# Side-chain swaps in a nanobody against a polyketide cyclase / dehydrase

The target is a Geodermatophilaceae protein annotated as polyketide cyclase / dehydrase and lipid transport.

Target sequence: MSSVTGTRELPERRDDVWRALAVLAPYCPVCDVSYVVTGSGRRTTFVAVPGRPEGEPPEGAPRGRIVEWVPGRVVVTSLELTPETWTTRIELADTPAGGTQVTLTITHETRAKGRLARLVHGRAARPMVAQTVESELDKVPAHVALVRGG

Starting nanobody, numbered sequentially along the chain: QVQLVESGGGLVQAGDSLTLSCAASGRTDIIKSVGWFRQHPGKEREFVASIWMSVILMYYADSVKGRFTISRDDVKNMVYLQMNSLKPEDTAVYYCAASRDSKVYMGAEQYDYWGQGTQVTVSS

The predicted pose of the binder on its target:
């Protein structure tokens, strides 16, 4: 099991940033991804599908769930990305200047059998995880702009 | 505009592992998804696995799920296919393909750019 963390500061208030990031939209134009959500609260599950939805999600589409939800502060999701499970934690904190610090952590664990295989696959996945942390953080201003404009 | 070059194919025995690589060059910024396909002798290309560029999502054909892993490295403009527990029925020419559309899944006709292919042969 391995984790990668990144941080960004934004001038927007924490509530505005929370509203922009703590959402599983039917379609997100920033990420070009759609979420098909079932349930509510801590029992929320979802399927992630690239692009705009057209009918039913493909069989085998990645499945996820909400693991933790602390309004305005923390959201944690788990996503099955065979052979790994990625647990994504977004944490928001106020900055002294009245803005928001966004901390994004992806913890990844390979479900392959055997301790050696799990270690090898986990190490091999780390560059992809690190690149994902940075790219998701780079999208945060666009997410906030979308919500403020709408 | 986009060039794709596969590498890593070869002759192996059943149960062995291989990693295929797909190197992308040219206008790689327009690529939204990358897929691996394979073609058995005398048959049409069949879907193996796909990965999306704007967000990490992966799909696998049932016949390879659990044995094959697709991954990518955006800094190197590489997509990989790790093939474990290889079987004689995995013998095929493997192709890397790329699409400018995120809504592509398993259909070969949905992919705009194709590599030349790399042969994988799995003997008993």
């Amino acid at each position: 099991m391995s984790s990668v963390t990144g941080t960004r500061e934004l001038p927007e208030r924490r509530d505005d940033v929370w509203r922009a990031l703590a959402v599983l939209a039917p379609y997100c134009p920033v990420c070009d991804v759609s979420y098909v959500v079932t349930g509510s609260g801590r029992r929320t599950t979802f399927v992630a599908v690239p692009g705009r939805p057209e009918g039913e999600p493909p069989e085998g589409a990645p499945r996820g769930r909400i693991v933790e939800w602390v309004p305005g502060r923390v959201v944690v999701t788990s996503l099955e990305l065979t052979p790994e499970t990625w647990t994504t934690r977004i944490e928001l904190a106020d900055t002294p200047a009245g803005g928001t610090q966004v901390t994004l952590t992806i913890t990844h664990e390979t479900r392959a059998k055997g301790r050696l295989a799990r270690l090898v696959h986990g190490r091999a996945a780390r560059p992809m995880v690190a690149q994902t942390v940075e790219s998701e953080l780079d999208k945060v201003p666009a997410h906030v702009a979308l919500v403020r404009g709408g | 505009q986009v060039q794709l070059v596969e590498s890593g194919g070869g002759l192996v025995q059943a149960g062995d592992s291989l990693t295929l690589s797909c190197a992308a060059s040219g206008r790689t910024d327009i690529i939204k998804s990358v897929g691996w396909f394979r073609q058995h002798p005398g048959k049409e290309r069949e879907f193996v696995a796909s990965i999306w560029m704007s967000v990490i999502l992966m799909y696998y054909a049932d016949s390879v799920k659990g044995r094959f892993t697709i991954s990518r490295d955006d800094v190197k403009n590489m997509v990989y296919l790790q093939m474990n527990s290889l079987k004689p029925e995995d013998t095929a020419v493997y192709y890397c393909a790329a699409s400018r559309d995120s809504k592509v899944y398993m259909g070969a006709e949905q992919y705009d750019y194709w590599g030349q292919g790399t042969q994988v042969t799995v003997s008993s």

All structures and outcomes here are computed predictions, judged at the interface, and none is measured.

## 1. Positions 55 and 57

Problem: What happens with leucine in place of Val55 and valine in place of Leu57, both in the nanobody's CDR2?

Solution: The variant is less likely to bind, by the model, so the starting design remains the baseline. Leu55 adds the target's Ala48 to its contact with Val33, but the shorter Val57 gives up Ala48 and Pro50, keeping only Pro62. The pose shifts, and binder Ser54 loses its hydrogen bonds to the target's Cys31 and Lys139. New framework contacts apparently do not compensate.

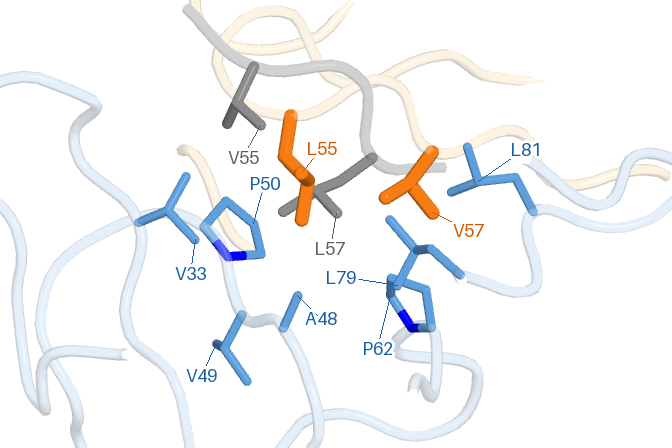
Leu55 and Val57 near the target's Val33, Ala48, Pro50 and Pro62, with old side chains gray, new ones orange and target residues blue. The close-ups each come from a single predicted structure, whose polar contacts are dashed; the text goes by what most predictions agree on, which may be fewer bonds.

## 2. Positions 57 and 102

Problem: How does the nanobody fare with arginine in place of Leu57 and, in CDR3, threonine in place of Ser102?

Solution: Binding becomes far less likely in the model, and neither swap is kept. No reliable pose emerges. Leu57 rests on the target's Ala48, Pro50 and Pro62, a nonpolar patch that probably suits a charge poorly. Threonine's extra methyl might also disturb Ser102's hydrogen bond to target Asp32. Either swap could be responsible.

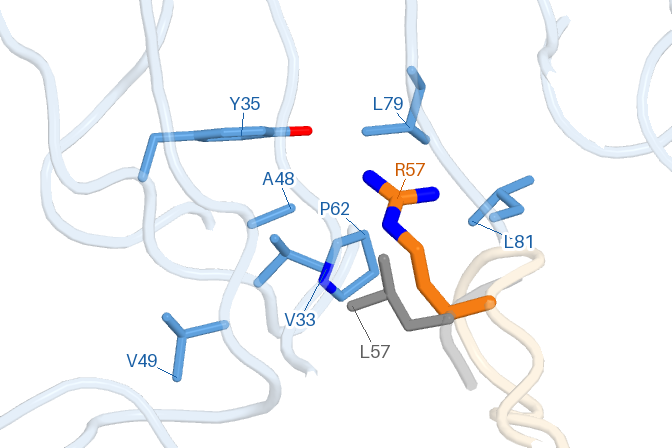
Arginine at position 57, with the target's Val33, Ala48, Pro62 and Leu81.

## 3. Position 59

Problem: What does aspartate in place of Tyr59 do in CDR2?

Solution: The model makes this variant far less likely to bind and cannot place it with confidence. Tyr59 stays. Its ring lies against Pro58 and Ala61 in a target loop, and a short, charged side chain is probably a poor substitute for that broad surface.

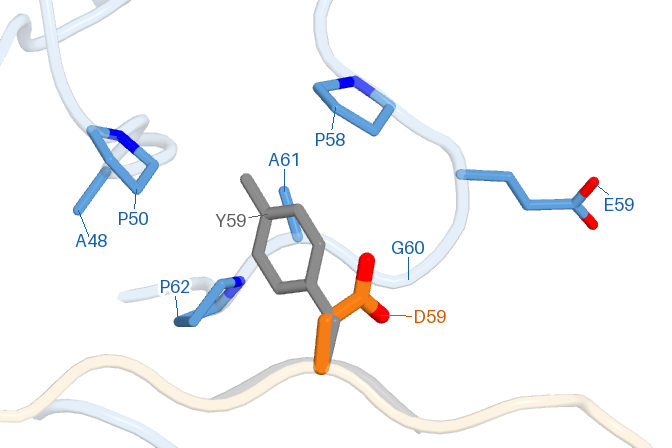
Aspartate at position 59, laid onto the baseline's pose beside the target's Pro58, Ala61 and Pro62.

## 4. Positions 54 and 105

Problem: What follows from tyrosine in place of Ser54 in CDR2 and tryptophan in place of Tyr105 in CDR3?

Solution: By the model, the pair is less likely to bind, and the baseline holds. Tyr54 keeps the backbone hydrogen bond to target Lys139 but loses serine's bond to the Cys31 backbone. Trp105 adds target Pro50 to Val49 and Pro58, and binder Lys32 gains a salt bridge with target Asp32. The lost bond may outweigh these gains, though the swaps are not tested separately.

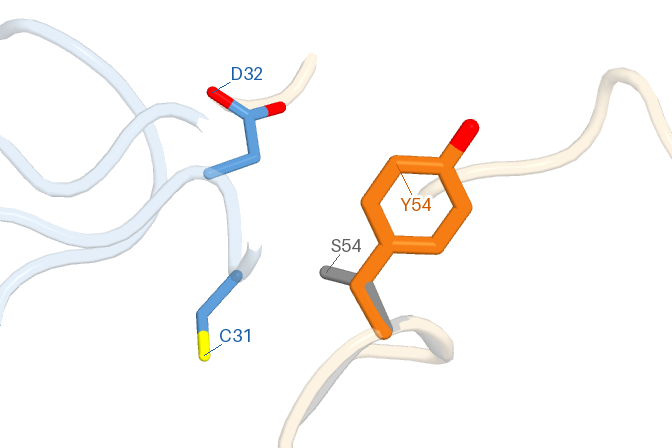
Tyrosine at position 54, beside the target's Cys31 and Asp32.

## 5. Position 102

Problem: What is the effect of glycine in place of Ser102?

Solution: The variant is far less likely to bind, by the model, and is dropped. It has no dependable pose. Serine hydrogen-bonds to the target's Asp32 and touches Pro50, so removing its side chain plausibly costs an anchor while loosening CDR3.

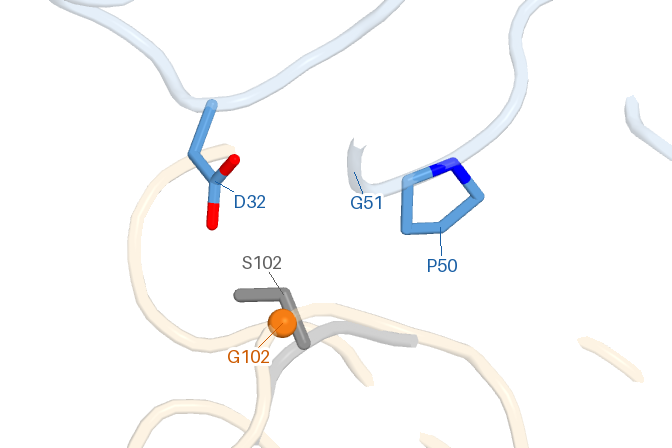
Glycine at position 102, with the target's Asp32, Pro50 and Gly51.

## 6. Position 106

Problem: What changes with tyrosine in place of Met106 in CDR3?

Solution: This variant is more likely to bind, by the model, and becomes the baseline. Methionine has no stable target contact, whereas tyrosine just grazes Pro58. Binder Tyr59 gains contact with target Pro50, while Ile56 loses target Thr132. Aromatic rings sit well against proline, but so faint a touch does not fully explain the gain.

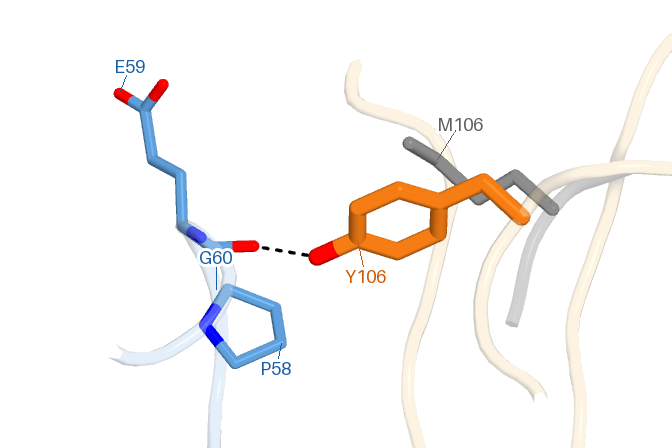
Tyrosine at position 106, near the target's Pro58, Glu59 and Gly60.

## 7. Position 32

Problem: What does arginine in place of Lys32 do in CDR1?

Solution: The predicted likelihood of binding stays about the same, so lysine remains. Both side chains are positive, and neither holds a steady contact with the target.

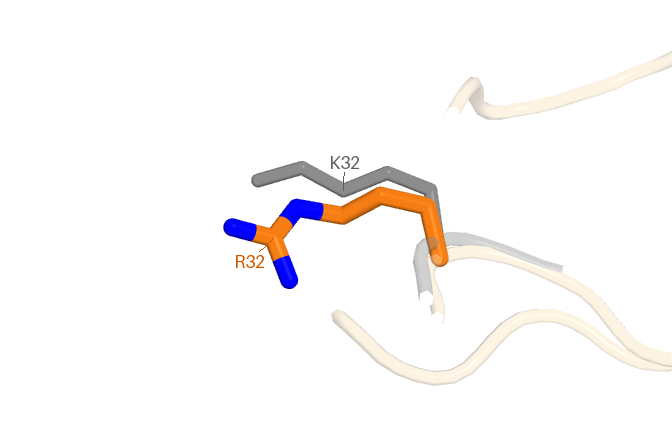
Arginine at position 32, with no target residue close enough to draw.

## 8. Position 57

Problem: How does tyrosine in place of Leu57 fare?

Solution: The model finds it far less likely to bind, with no trustworthy pose, and leucine stays. The space against the target's Ala48, Pro50 and Pro62 seems to favor leucine's size and shape, and may not accommodate a rigid ring tipped with a hydroxyl.

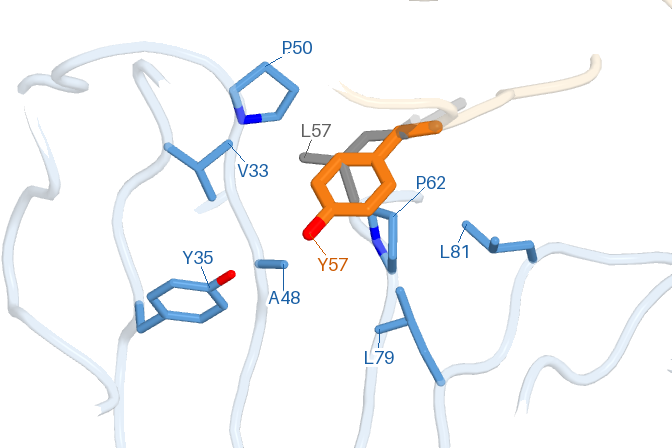
Tyrosine at position 57, among the target's Val33, Ala48, Pro50 and Pro62.

## 9. Position 102

Problem: With Tyr106 now in the baseline, what does glycine in place of Ser102 do?

Solution: Once again, binding is far less likely by the model, and serine is retained. The pose is again uncertain. Tyr106 apparently cannot make up for serine's hold on the target's Asp32 and Pro50.

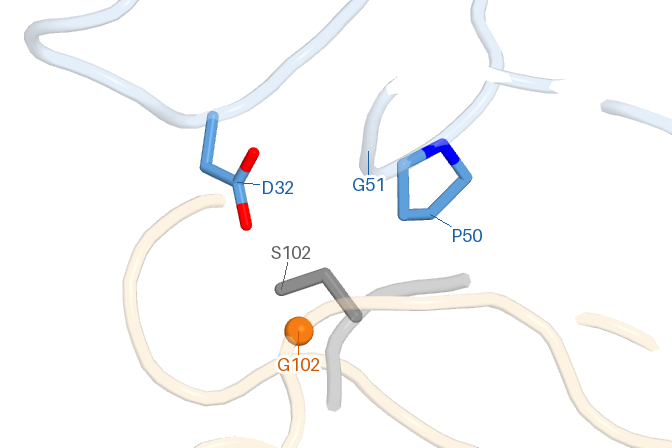
Glycine at position 102, beside the target's Asp32, Pro50 and Gly51.

## 10. Position 52

Problem: What happens with phenylalanine in place of Trp52 in CDR2?

Solution: The swap makes the nanobody more likely to bind, by the model, and joins the baseline. Tryptophan touches only the target's Pro50, while phenylalanine also reaches Asp32 and Val33. Binder Leu57 now meets Val33 too. The smaller ring probably lets CDR2 settle closer to these target strands.

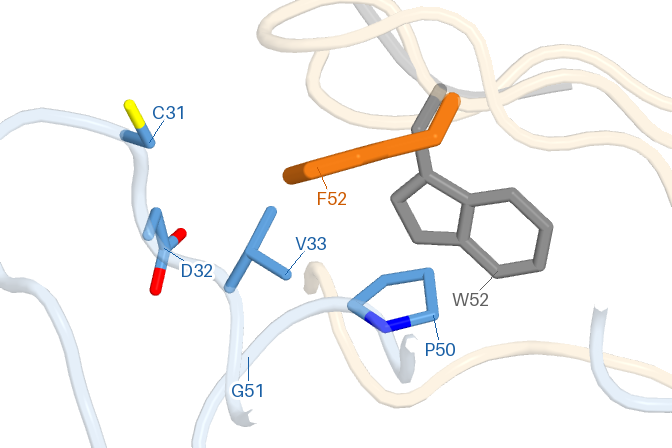
Phenylalanine at position 52, with the target's Asp32, Val33 and Pro50.

## 11. Position 32

Problem: With Phe52 present, what comes of arginine in place of Lys32?

Solution: The variant is about as likely to bind as the baseline, by the model, and is not adopted. Either side chain only brushes the target's Asp32, so trading one positive charge for another seems to matter little.

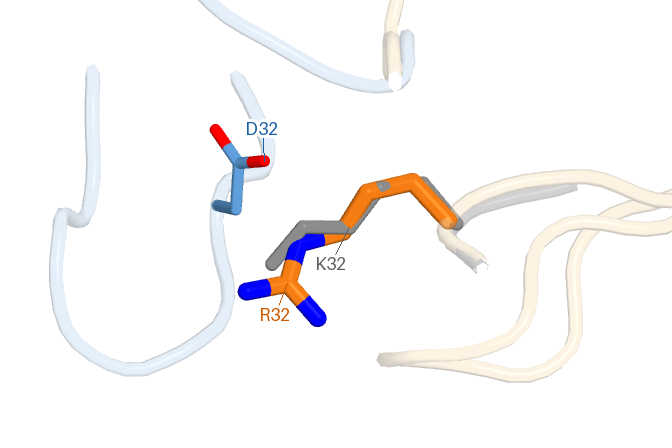
Arginine at binder position 32, near the target's Asp32.

## 12. Positions 56 and 106

Problem: What results from threonine in place of Ile56 in CDR2 and leucine in place of Tyr106?

Solution: The model rates the variant less likely to bind, and the baseline stands. Ile56 now nestles among the target's Leu81, Trp86, Met128 and Thr132. Threonine hydrogen-bonds to Thr132 but loses Leu81, and brings a polar group into largely nonpolar surroundings. Tyr106 by now rests on target Pro58 and hydrogen-bonds to the Glu59 backbone, while leucine makes no lasting contact. Both swaps may contribute.

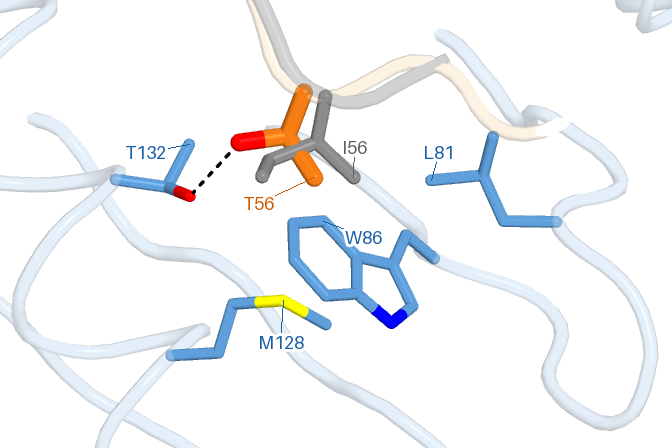
Threonine at position 56, among the target's Leu81, Trp86, Met128 and Thr132.

## 13. Positions 55 and 56

Problem: How does CDR2 respond to lysine in place of Val55 and proline in place of Ile56?

Solution: Together they make binding more likely in the model, and both enter the baseline. Lys55 keeps valine's contacts with the target's Cys31 and Val33, while its amino group hydrogen-bonds to Tyr35 and forms a salt bridge with Glu136 on a helix. Pro56 gives up target Leu81 but retains Trp86, Met128 and Thr132, and may stiffen the loop. Binder Ser54 gains a further hydrogen bond to target Lys139. The charge pairing is an appealing explanation, but neither swap is tested alone.

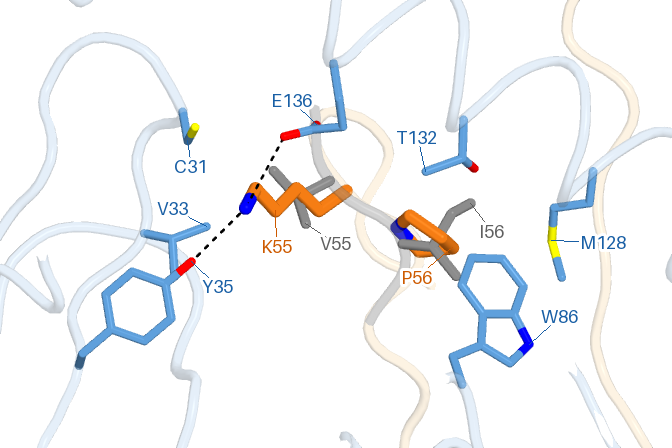
Lys55 and Pro56, with the target's Val33, Tyr35, Trp86, Met128 and Glu136.

## 14. Position 102

Problem: What does leucine in place of Ser102 do?

Solution: This variant is far less likely to bind, by the model, so serine stays. Leucine touches the target's Asp32 but cannot hydrogen-bond to it with its side chain, and the Pro50 contact disappears. Neighboring binder Lys103 loses its hydrogen bonds to the backbone of target Pro50 and Arg52. As glycine also suggests, this spot seems to need serine's small hydroxyl-bearing side chain.

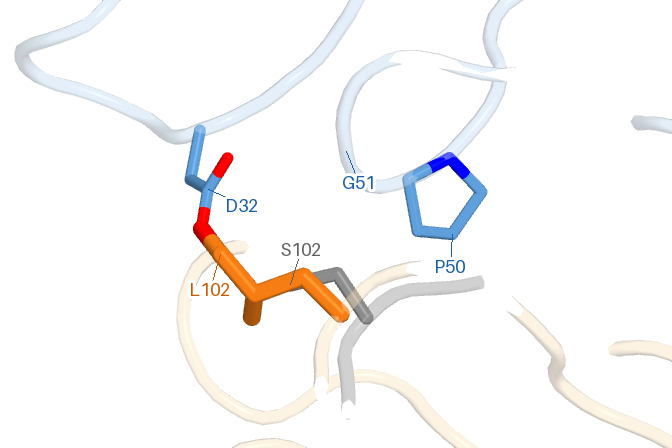
Leucine at position 102, beside the target's Asp32, Pro50 and Gly51.

## 15. Positions 52 and 56

Problem: What happens with tryptophan in place of Phe52 and isoleucine in place of Pro56, restoring both starting residues?

Solution: By the model, binding is far less likely, and both swaps are discarded. Trp52 loses the target's Asp32 and Val33, and Ile56 loses Thr132. Binder Ser54, Lys55 and Lys103 also shed contacts. The earlier single swap at 52 suggests tryptophan bears some of the cost, while isoleucine's share is unknown.

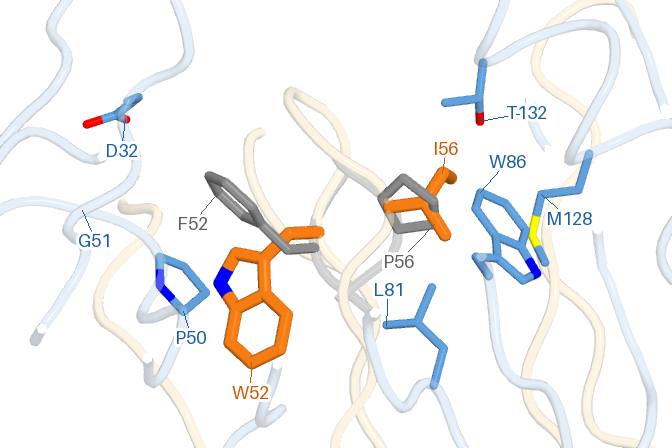
Trp52 and Ile56, with the target's Asp32, Pro50, Trp86, Met128 and Thr132.

## What this target wants

The best design comes from variant 13 and carries Phe52, Lys55, Pro56 and Tyr106. By the model, it is far more likely to bind than the starting nanobody, with a confidently predicted interface.

Final sequence: QVQLVESGGGLVQAGDSLTLSCAASGRTDIIKSVGWFRQHPGKEREFVASIFMSKPLMYYADSVKGRFTISRDDVKNMVYLQMNSLKPEDTAVYYCAASRDSKVYYGAEQYDYWGQGTQVTVSS

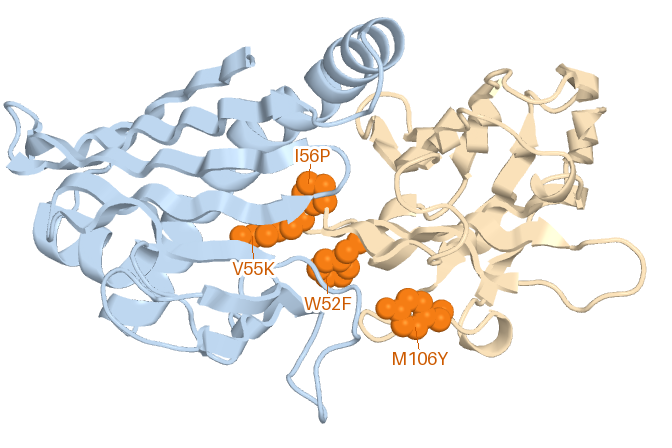
The final complex, with the target pale blue, the nanobody pale orange and side chains that differ from the start as orange spheres.

The predictions favor an interface centered on CDR2: phenylalanine at 52 and leucine at 57 against the target's Val33 and Pro50, and tyrosine at 59 along its Pro58–Pro62 loop. They favor Lys55 and Pro56 as a pair, one reaching target Glu136 and the other resting on Trp86 and Met128. Ser54 supplies hydrogen bonds to target Cys31 and Lys139.

In CDR3, they favor serine at 102 for the target's Asp32 and tyrosine at 106 beside Pro58. Framework contacts with target Thr82, His121, Met128 and Gln131 extend the interface but go untested, and lysine and arginine serve about equally at binder position 32.

The predictions argue most clearly against glycine or leucine at 102, tyrosine at 57, aspartate at 59 and a return to tryptophan at 52. Valine or arginine at 57 and threonine at 56 are also suspect, though each appears only alongside another swap.